# Nanobody substitutions at the C-terminus of Acinetobacter shikimate kinase

Target, shikimate kinase: MIIHFIGPGGAGKTTTAIHLAQKIGVSYHDLDQCFLTAEGNISQYINKNSYSGYAIRNIQLYLKIRESLDPTRLNIIVCSSGFMTYQIDICPSYKKIRQEIESNPFTFLLIPSLEIESCTKEIIRRQLKRSYLDSSIEKEEKKIRSRFPIFIDFKCKKILTNDNPENIAEVIYTHLLDLIPLT

Starting nanobody: DVQLVESGGGLVQAGGSLRVSCAASGRNARISAVGWFRQAPGKEREFVAAIKVVTGDTYYADSVKGRFTISRDSAKNTVYLQMNSLKPEDTAVYYCAAQVLSPTRDVYDEDNYDYWGQGTQVTVSS

In silico complex, binder last:
Amino acid sequence: MIIHFIGPGGAGKTTTAIHLAQKIGVSYHDLDQCFLTAEGNISQYINKNSYSGYAIRNIQLYLKIRESLDPTRLNIIVCSSGFMTYQIDICPSYKKIRQEIESNPFTFLLIPSLEIESCTKEIIRRQLKRSYLDSSIEKEEKKIRSRFPIFIDFKCKKILTNDNPENIAEVIYTHLLDLIPLT
Amino acid sequence: DVQLVESGGGLVQAGGSLRVSCAASGRNARISAVGWFRQAPGKEREFVAAIKVVTGDTYYADSVKGRFTISRDSAKNTVYLQMNSLKPEDTAVYYCAAQVLSPTRDVYDEDNYDYWGQGTQVTVSS
């Protein structure tokens, strides 16, 4: 019922979700956009409420989105870059949510490379082009490197974002057909 | 290659029910939609129903809405067309067809289907 996109910032999750949603005629929900609408700028929220306060609020918003979805319809949820990387005990519900997302056969990890150096370099290159980086390059690299082992250890399907988003969406569509084959 | 084999056709009285089946086979077939079409003697082939594999969305011709149901068994390689409240005008050869890797193509247009079965006869007597 729910397709999850997880992965680091700059991996192309939102753009891929837009293309896939258009391709198969379903809705997508971007957790960062939902947070922005509900609470405003994420960086300012973190500065005021701490990262833990942000993470707990983001988990609440994820649950609200998930509970609002029609269970008879297929939907896409684009997770925030840090969503699968919070401390496991950050709130009572998080361990179960993380396990449910990881074990869901429709969960896709979008990542530029399965090698930490190539992945880090490519994400930084993409973020610099977008003028989106609020912190120093060194701080951003440290964040990417610390999260990379967590992402790689998930048992979900890994999708390389080394092509244009339309082609990546087509690759994901072929995986969806393989998961629910008629033959 | 995809092979489609229809079964379950036959003779039935008006008001009765019949279920036709489409069994799909083939190596690495990525069927994105299955459609049912029918052709009565002297008429053009017309759309009946379709199902999209990934979303499960179903589509029906106006003439069969509320009487016919297309479905698939999640554990089987088979698509079913349950036909209830059958009328003599439902008499036709029923064809199963498949779209491959085609999430955006119109399911109503027979030209958008890549593979076709041989057909099964359904005859509705008054």

The site comprises the target's last helix (Y173 to D178), its tail (I180 to T183) and a neighboring patch around K23. Initially, binder A24, I31, R72, N77 and V79 gather around target L182, while binder R30 and V54 lie against the helix.

Structures and binding changes alike are computed predictions for each variant, not measurements. Numbering is sequential along each chain, and every substitution is in the binder.

## The helix face and its margins

In step 1, V54→M + P103→A scores far below the starting design. V54 sits among target Y173, L176, L177 and I180, and P103 rests on target K23 and Y173. The variant cannot be placed reliably, so its contacts are unknown. Methionine may be too long for this hydrophobic spot.

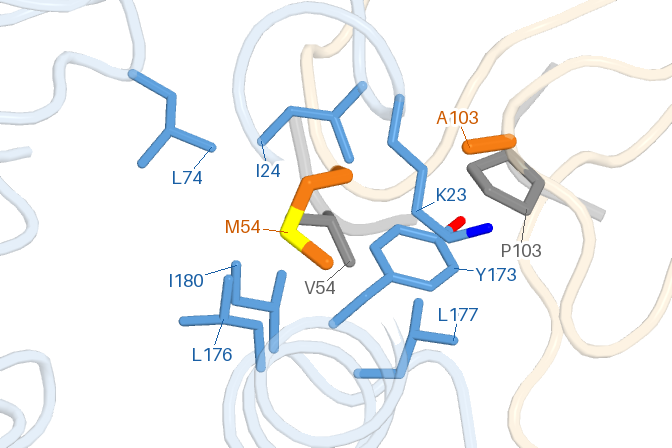
V54→M + P103→A near target K23, Y173, L176, L177 and I180, with old side chains gray, new ones orange and target residues blue. Dashes in these pictures mark polar contacts in a single prediction; a bond that most other predictions lack is treated as absent in the text.

R30→D + V54→I + T104→R is a far poorer predicted binder, with no dependable pose. Aspartate puts a negative charge where R30 forms a salt bridge with target D178, and arginine puts a positive one where T104 meets target K23. Either repulsion could contribute, as could the larger residue at 54.

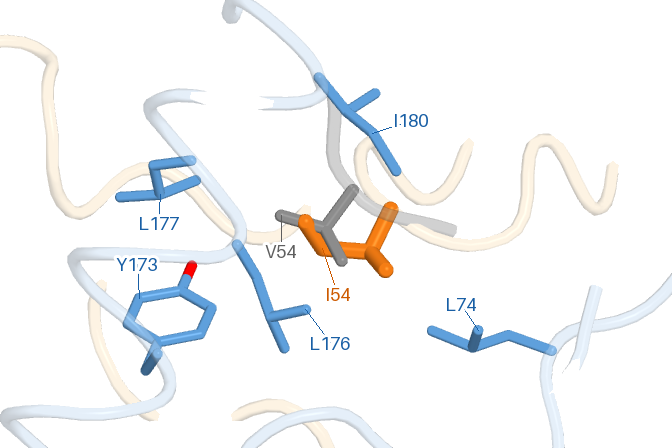
V54→I among target L74, Y173, L176, L177 and I180.

G26→F + T104→D comes out far behind in the prediction. G26 only grazes target T183, and the variant's placement is uncertain. Aspartate could in principle pair with target K23, but phenylalanine may cost CDR1 a backbone shape that glycine allows.

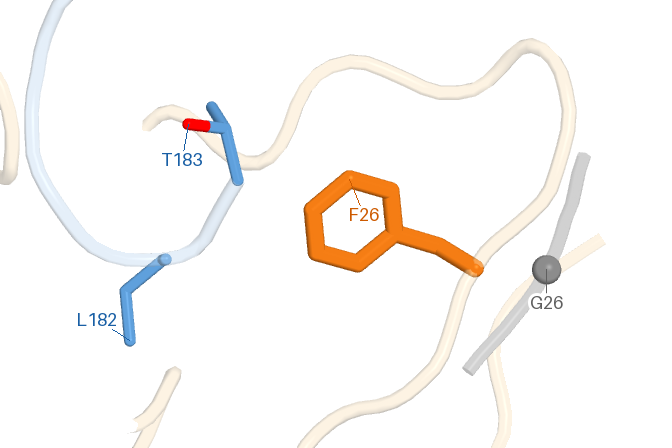
G26→F beside target L182 and T183.

In step 4, S32→A + P103→S scores far below the start. S32 lightly touches target Y173 and L177, and no reliable new contacts emerge. Polar serine may replace proline poorly against the ring of target Y173.

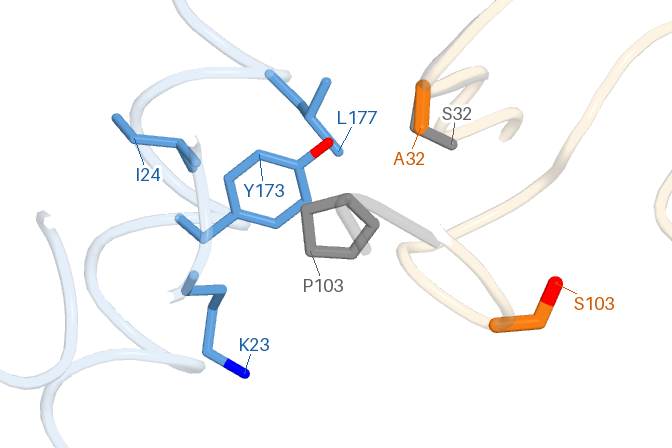
S32→A + P103→S, overlaid on the earlier pose, with target K23, I24, Y173 and L177.

G26→L + V54→F is a much poorer predicted binder and has no settled pose. An aromatic ring may crowd the helix face that valine fits, although losing the glycine near target T183 could matter as much.

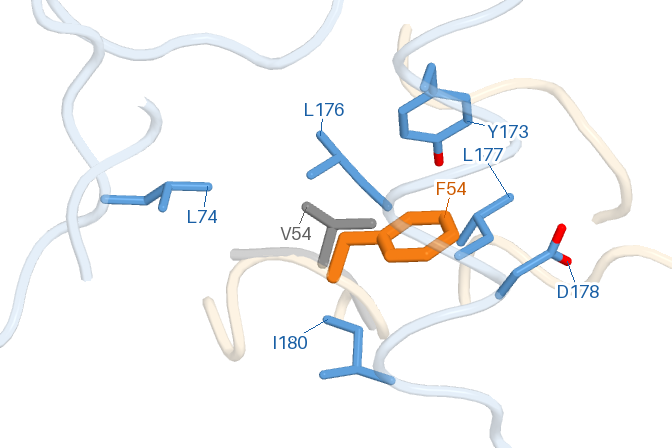
V54→F, overlaid on the earlier pose, with target Y173, L176, L177 and I180.

With A29→D + R30→V + S32→I, the design falls far behind in the prediction, and its position is unresolved. Valine cannot keep the salt bridge to target D178, and aspartate brings charge to where A29 contacts target T183. The starting sequence remains the working design.

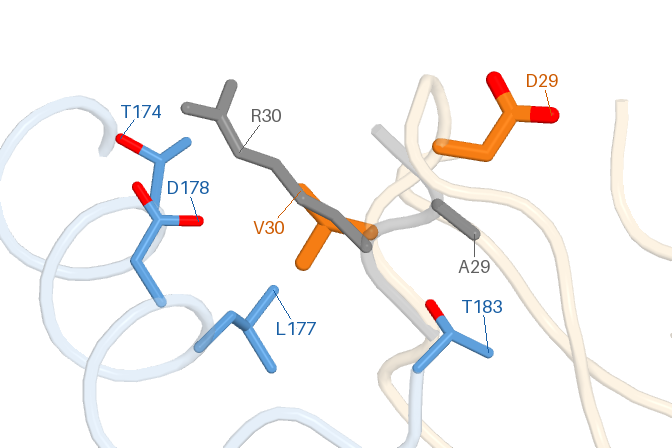
A29→D + R30→V, overlaid on the earlier pose, with target T174, L177, D178 and T183.

## CDR3 and target Y173

In step 7, P103→A + Y108→R + E110→P scores above the start and becomes the working design. A103 keeps proline's contacts with target K23 and Y173, while positions 108 and 110 have no consistent partner before or after. Binder S102 gains a backbone hydrogen bond to target Y173. Binder A29 loses its bond to target T183, and binder R30 and T104 ease off target T174 and K23, respectively.

A reshaped CDR3 may explain the gain. Since alanine is tolerated here, V54→M becomes the likelier cause of the loss in step 1.

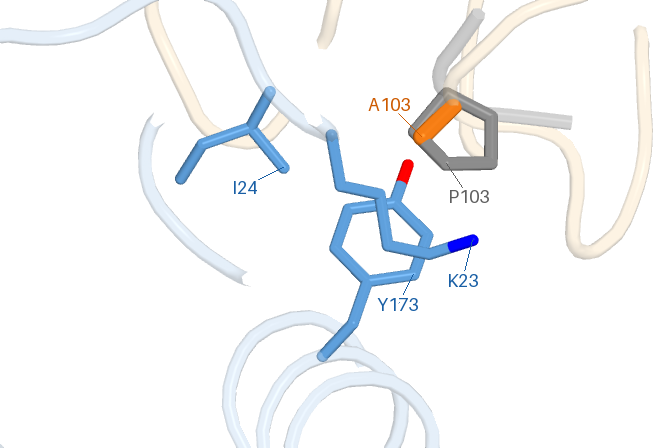
P103→A beside target K23, I24 and Y173.

V53→I + L101→K is a better predicted binder and is carried forward. I53 adds a light touch on target L182 to valine's on I180. K101, like leucine, only skims the helix, and binder R30 regains target T174. Lysine may suit the nearby acidic target E170, though no salt bridge appears.

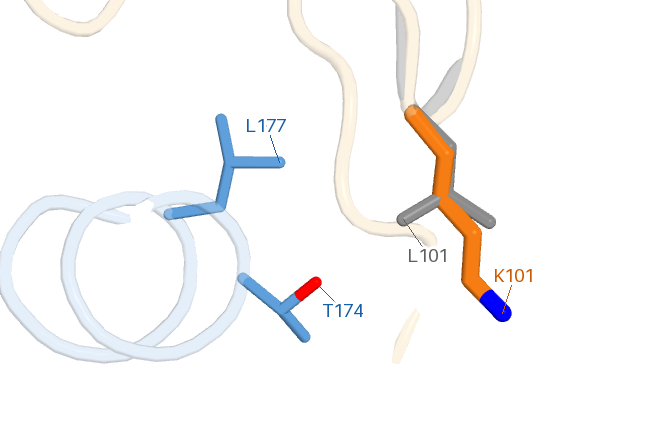
L101→K beside target T174 and L177.

## The tail around target L182

A29→V + I53→V comes out behind the working design in the prediction. Position 29 trades packing against target T183 for a backbone hydrogen bond, while binder G26 loses the bond it has by now formed with that residue. V53 sits more closely against target I180 and L182, so closer contact alone does not ensure a gain.

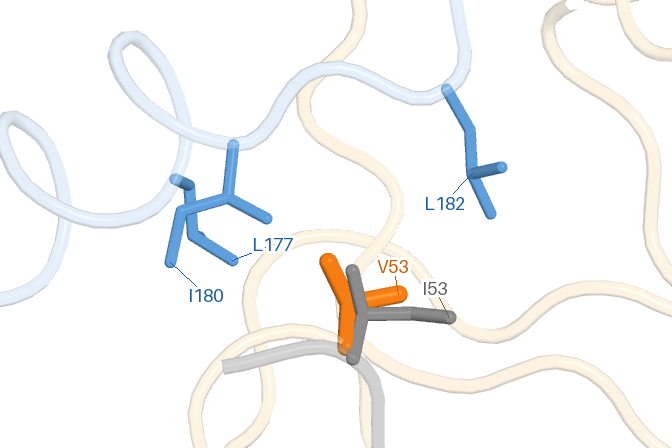
I53→V among target L177, I180 and L182.

In step 10, V34→I + I53→R scores below the working design. Both new side chains press against target L182, R53 hydrogen-bonds to the backbone of target L177 and I180, and binder D57 gains a salt bridge with target R73. However, binder A24 leaves L182, and binder G26 and R72 lose their bonds to target T183 and I180, respectively. The added bulk may unsettle the existing hold on the tail.

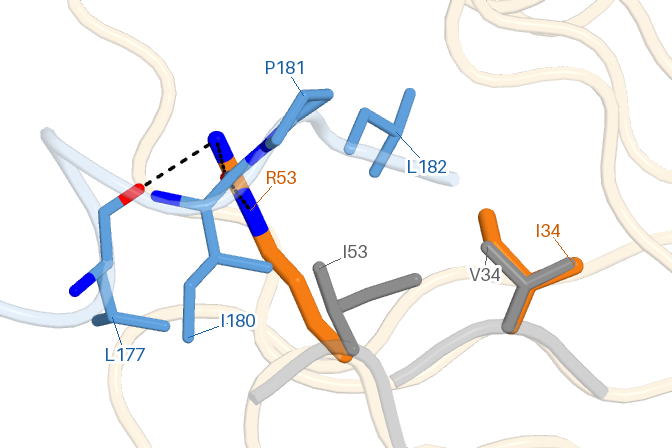
V34→I + I53→R with target L177, I180, P181 and L182.

I31→V + A103→V gives a far poorer predicted binder that cannot be positioned with confidence. Trimming I31 may loosen packing around target L182. Branched valine may also be too wide where A103 fits against target K23, I24 and Y173.

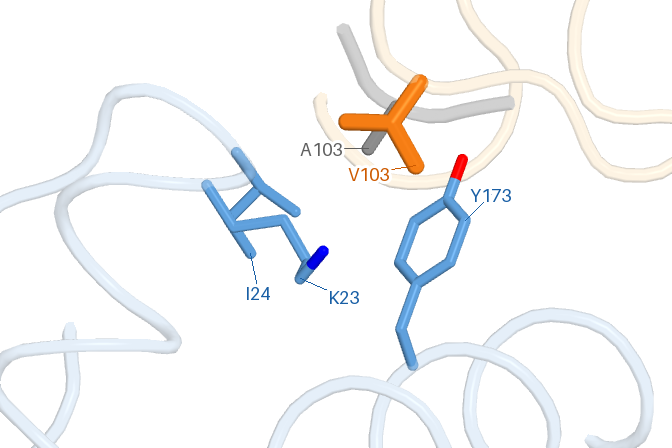
A103→V beside target K23, I24 and Y173.

## The patch from target K23 to V26

T55→S + D57→N comes out ahead in the prediction, and both substitutions are kept. S55 retains threonine's faint contacts with target I24, V26 and L74. Where D57 has no consistent partner, N57 hydrogen-bonds to the backbone of target G25, plausibly because its amide can donate a hydrogen bond and a carboxylate cannot. Binder K101 also gains a backbone bond to target Y173.

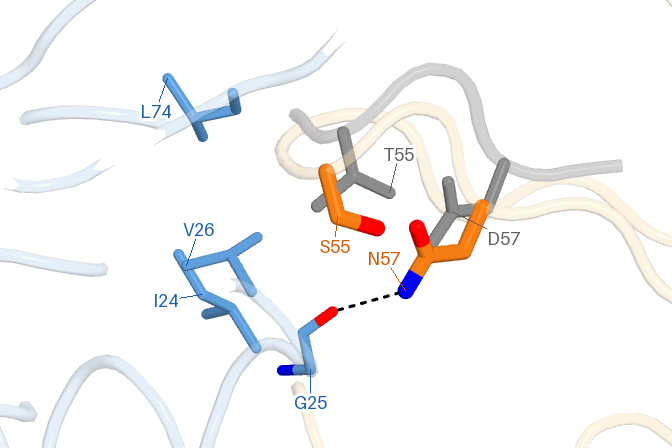
T55→S + D57→N with target I24, G25, V26 and L74.

In step 13, G26→S + S55→V + A103→I scores far below the working design, leaving no trustworthy pose. It replaces the glycine bonded to target T183 and again enlarges the residue facing target K23 and Y173. Crowding at 103 would fit step 11, but neither step isolates it.

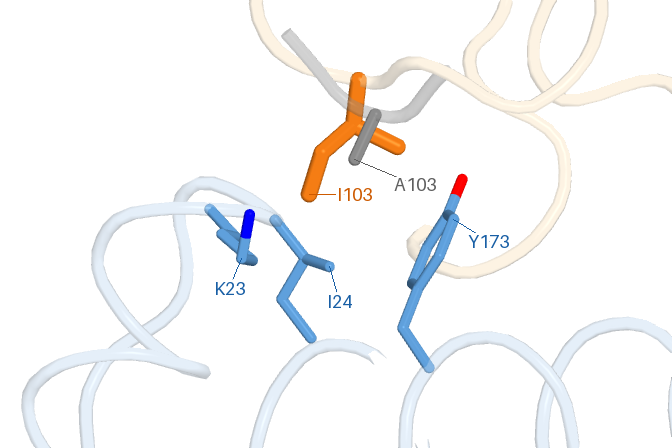
A103→I beside target K23, I24 and Y173.

## CDR1 along target D178 and T183

A29→V + D114→N is a better predicted binder and becomes the working design. Position 29 only brushes target T183 before and after, and position 114 makes no lasting contact. The backbone bond to T183 passes from binder G26 to R27, binder N28 gains a hydrogen bond to target D178, and binder V54 loses target I180. The benefit seems indirect. A29→V also appears in the losing step 9, so its effect may depend on the accompanying substitutions.

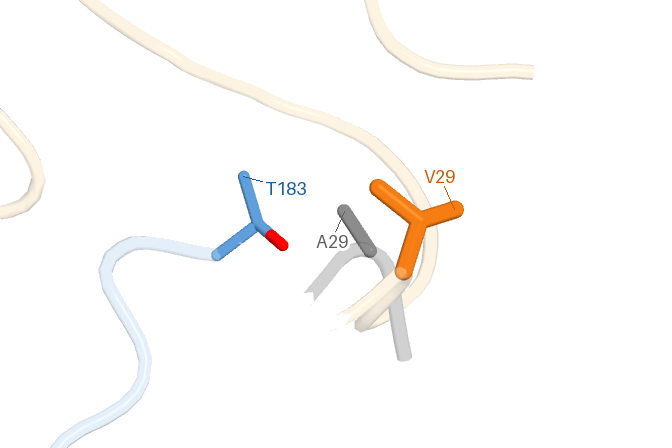
A29→V beside target T183.

V29→P + S32→G + I53→L lands far behind in the prediction. Positions 29 and 32 keep their marginal contacts, and L53 settles against target L182 where isoleucine grazes I180. Binder V79 loses L182, and the bonds from binder N28 to target D178 and binder S102 to target Y173 disappear. Proline and glycine may alter the shape of CDR1, while leucine may compete with V79.

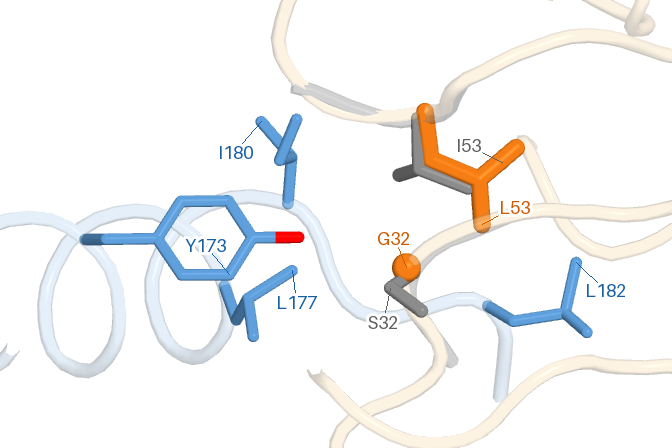
S32→G + I53→L with target Y173, L177, I180 and L182.

R27→S + T104→S scores far below the working design. S27 lacks arginine's backbone bond to target T183, whereas position 104 still just reaches target K23. The same N28 and S102 bonds vanish again, which suggests that they matter.

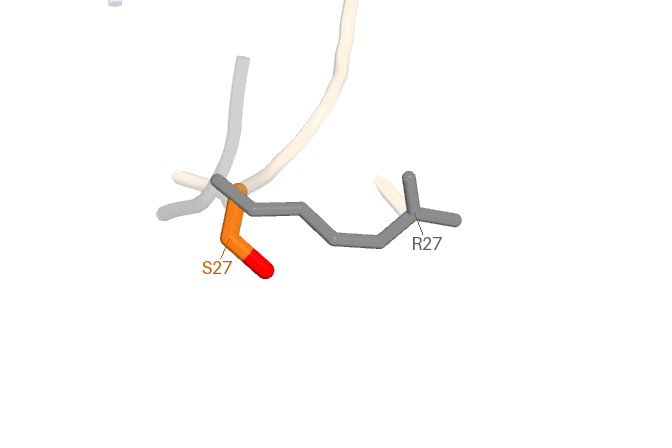
R27→S, with no target residue near enough to draw.

## The assembled interface

The best design is the one from step 14, a far better predicted binder than the start, with a confidently modelled interface. It carries A29→V + V53→I + T55→S + D57→N + L101→K + P103→A + Y108→R + E110→P + D114→N.

Final nanobody: DVQLVESGGGLVQAGGSLRVSCAASGRNVRISAVGWFRQAPGKEREFVAAIKIVSGNTYYADSVKGRFTISRDSAKNTVYLQMNSLKPEDTAVYYCAAQVKSATRDVRDPDNYNYWGQGTQVTVSS

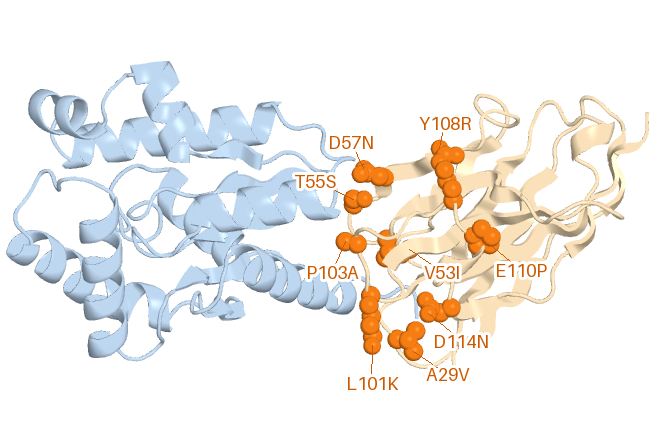
The final complex, with the target pale blue, the binder pale orange and side chains that differ from the start as orange spheres.

The predictions favor a hydrophobic cradle of binder A24, I31 and V79 around target L182, with binder R72 bonding to the tail's backbone. On the helix, they favor binder R30 opposite target D178, a compact valine at 54, and a small alanine at 103 against target K23 and Y173. Hydrogen bonds complete the interface: binder asparagines 28 and 57 reach target D178 and G25, and backbone bonds join binder R27 to target T183 and binder K101 and S102 to target Y173.

The predictions disfavor variants that enlarge V54, put branched side chains at 103, or replace G26, R27, R30 or I53. These substitutions all come in combinations, so each caution is an inference. Across the steps, the predictions favor small adjustments that add hydrogen bonds around the existing hydrophobic contacts over extra bulk at their center.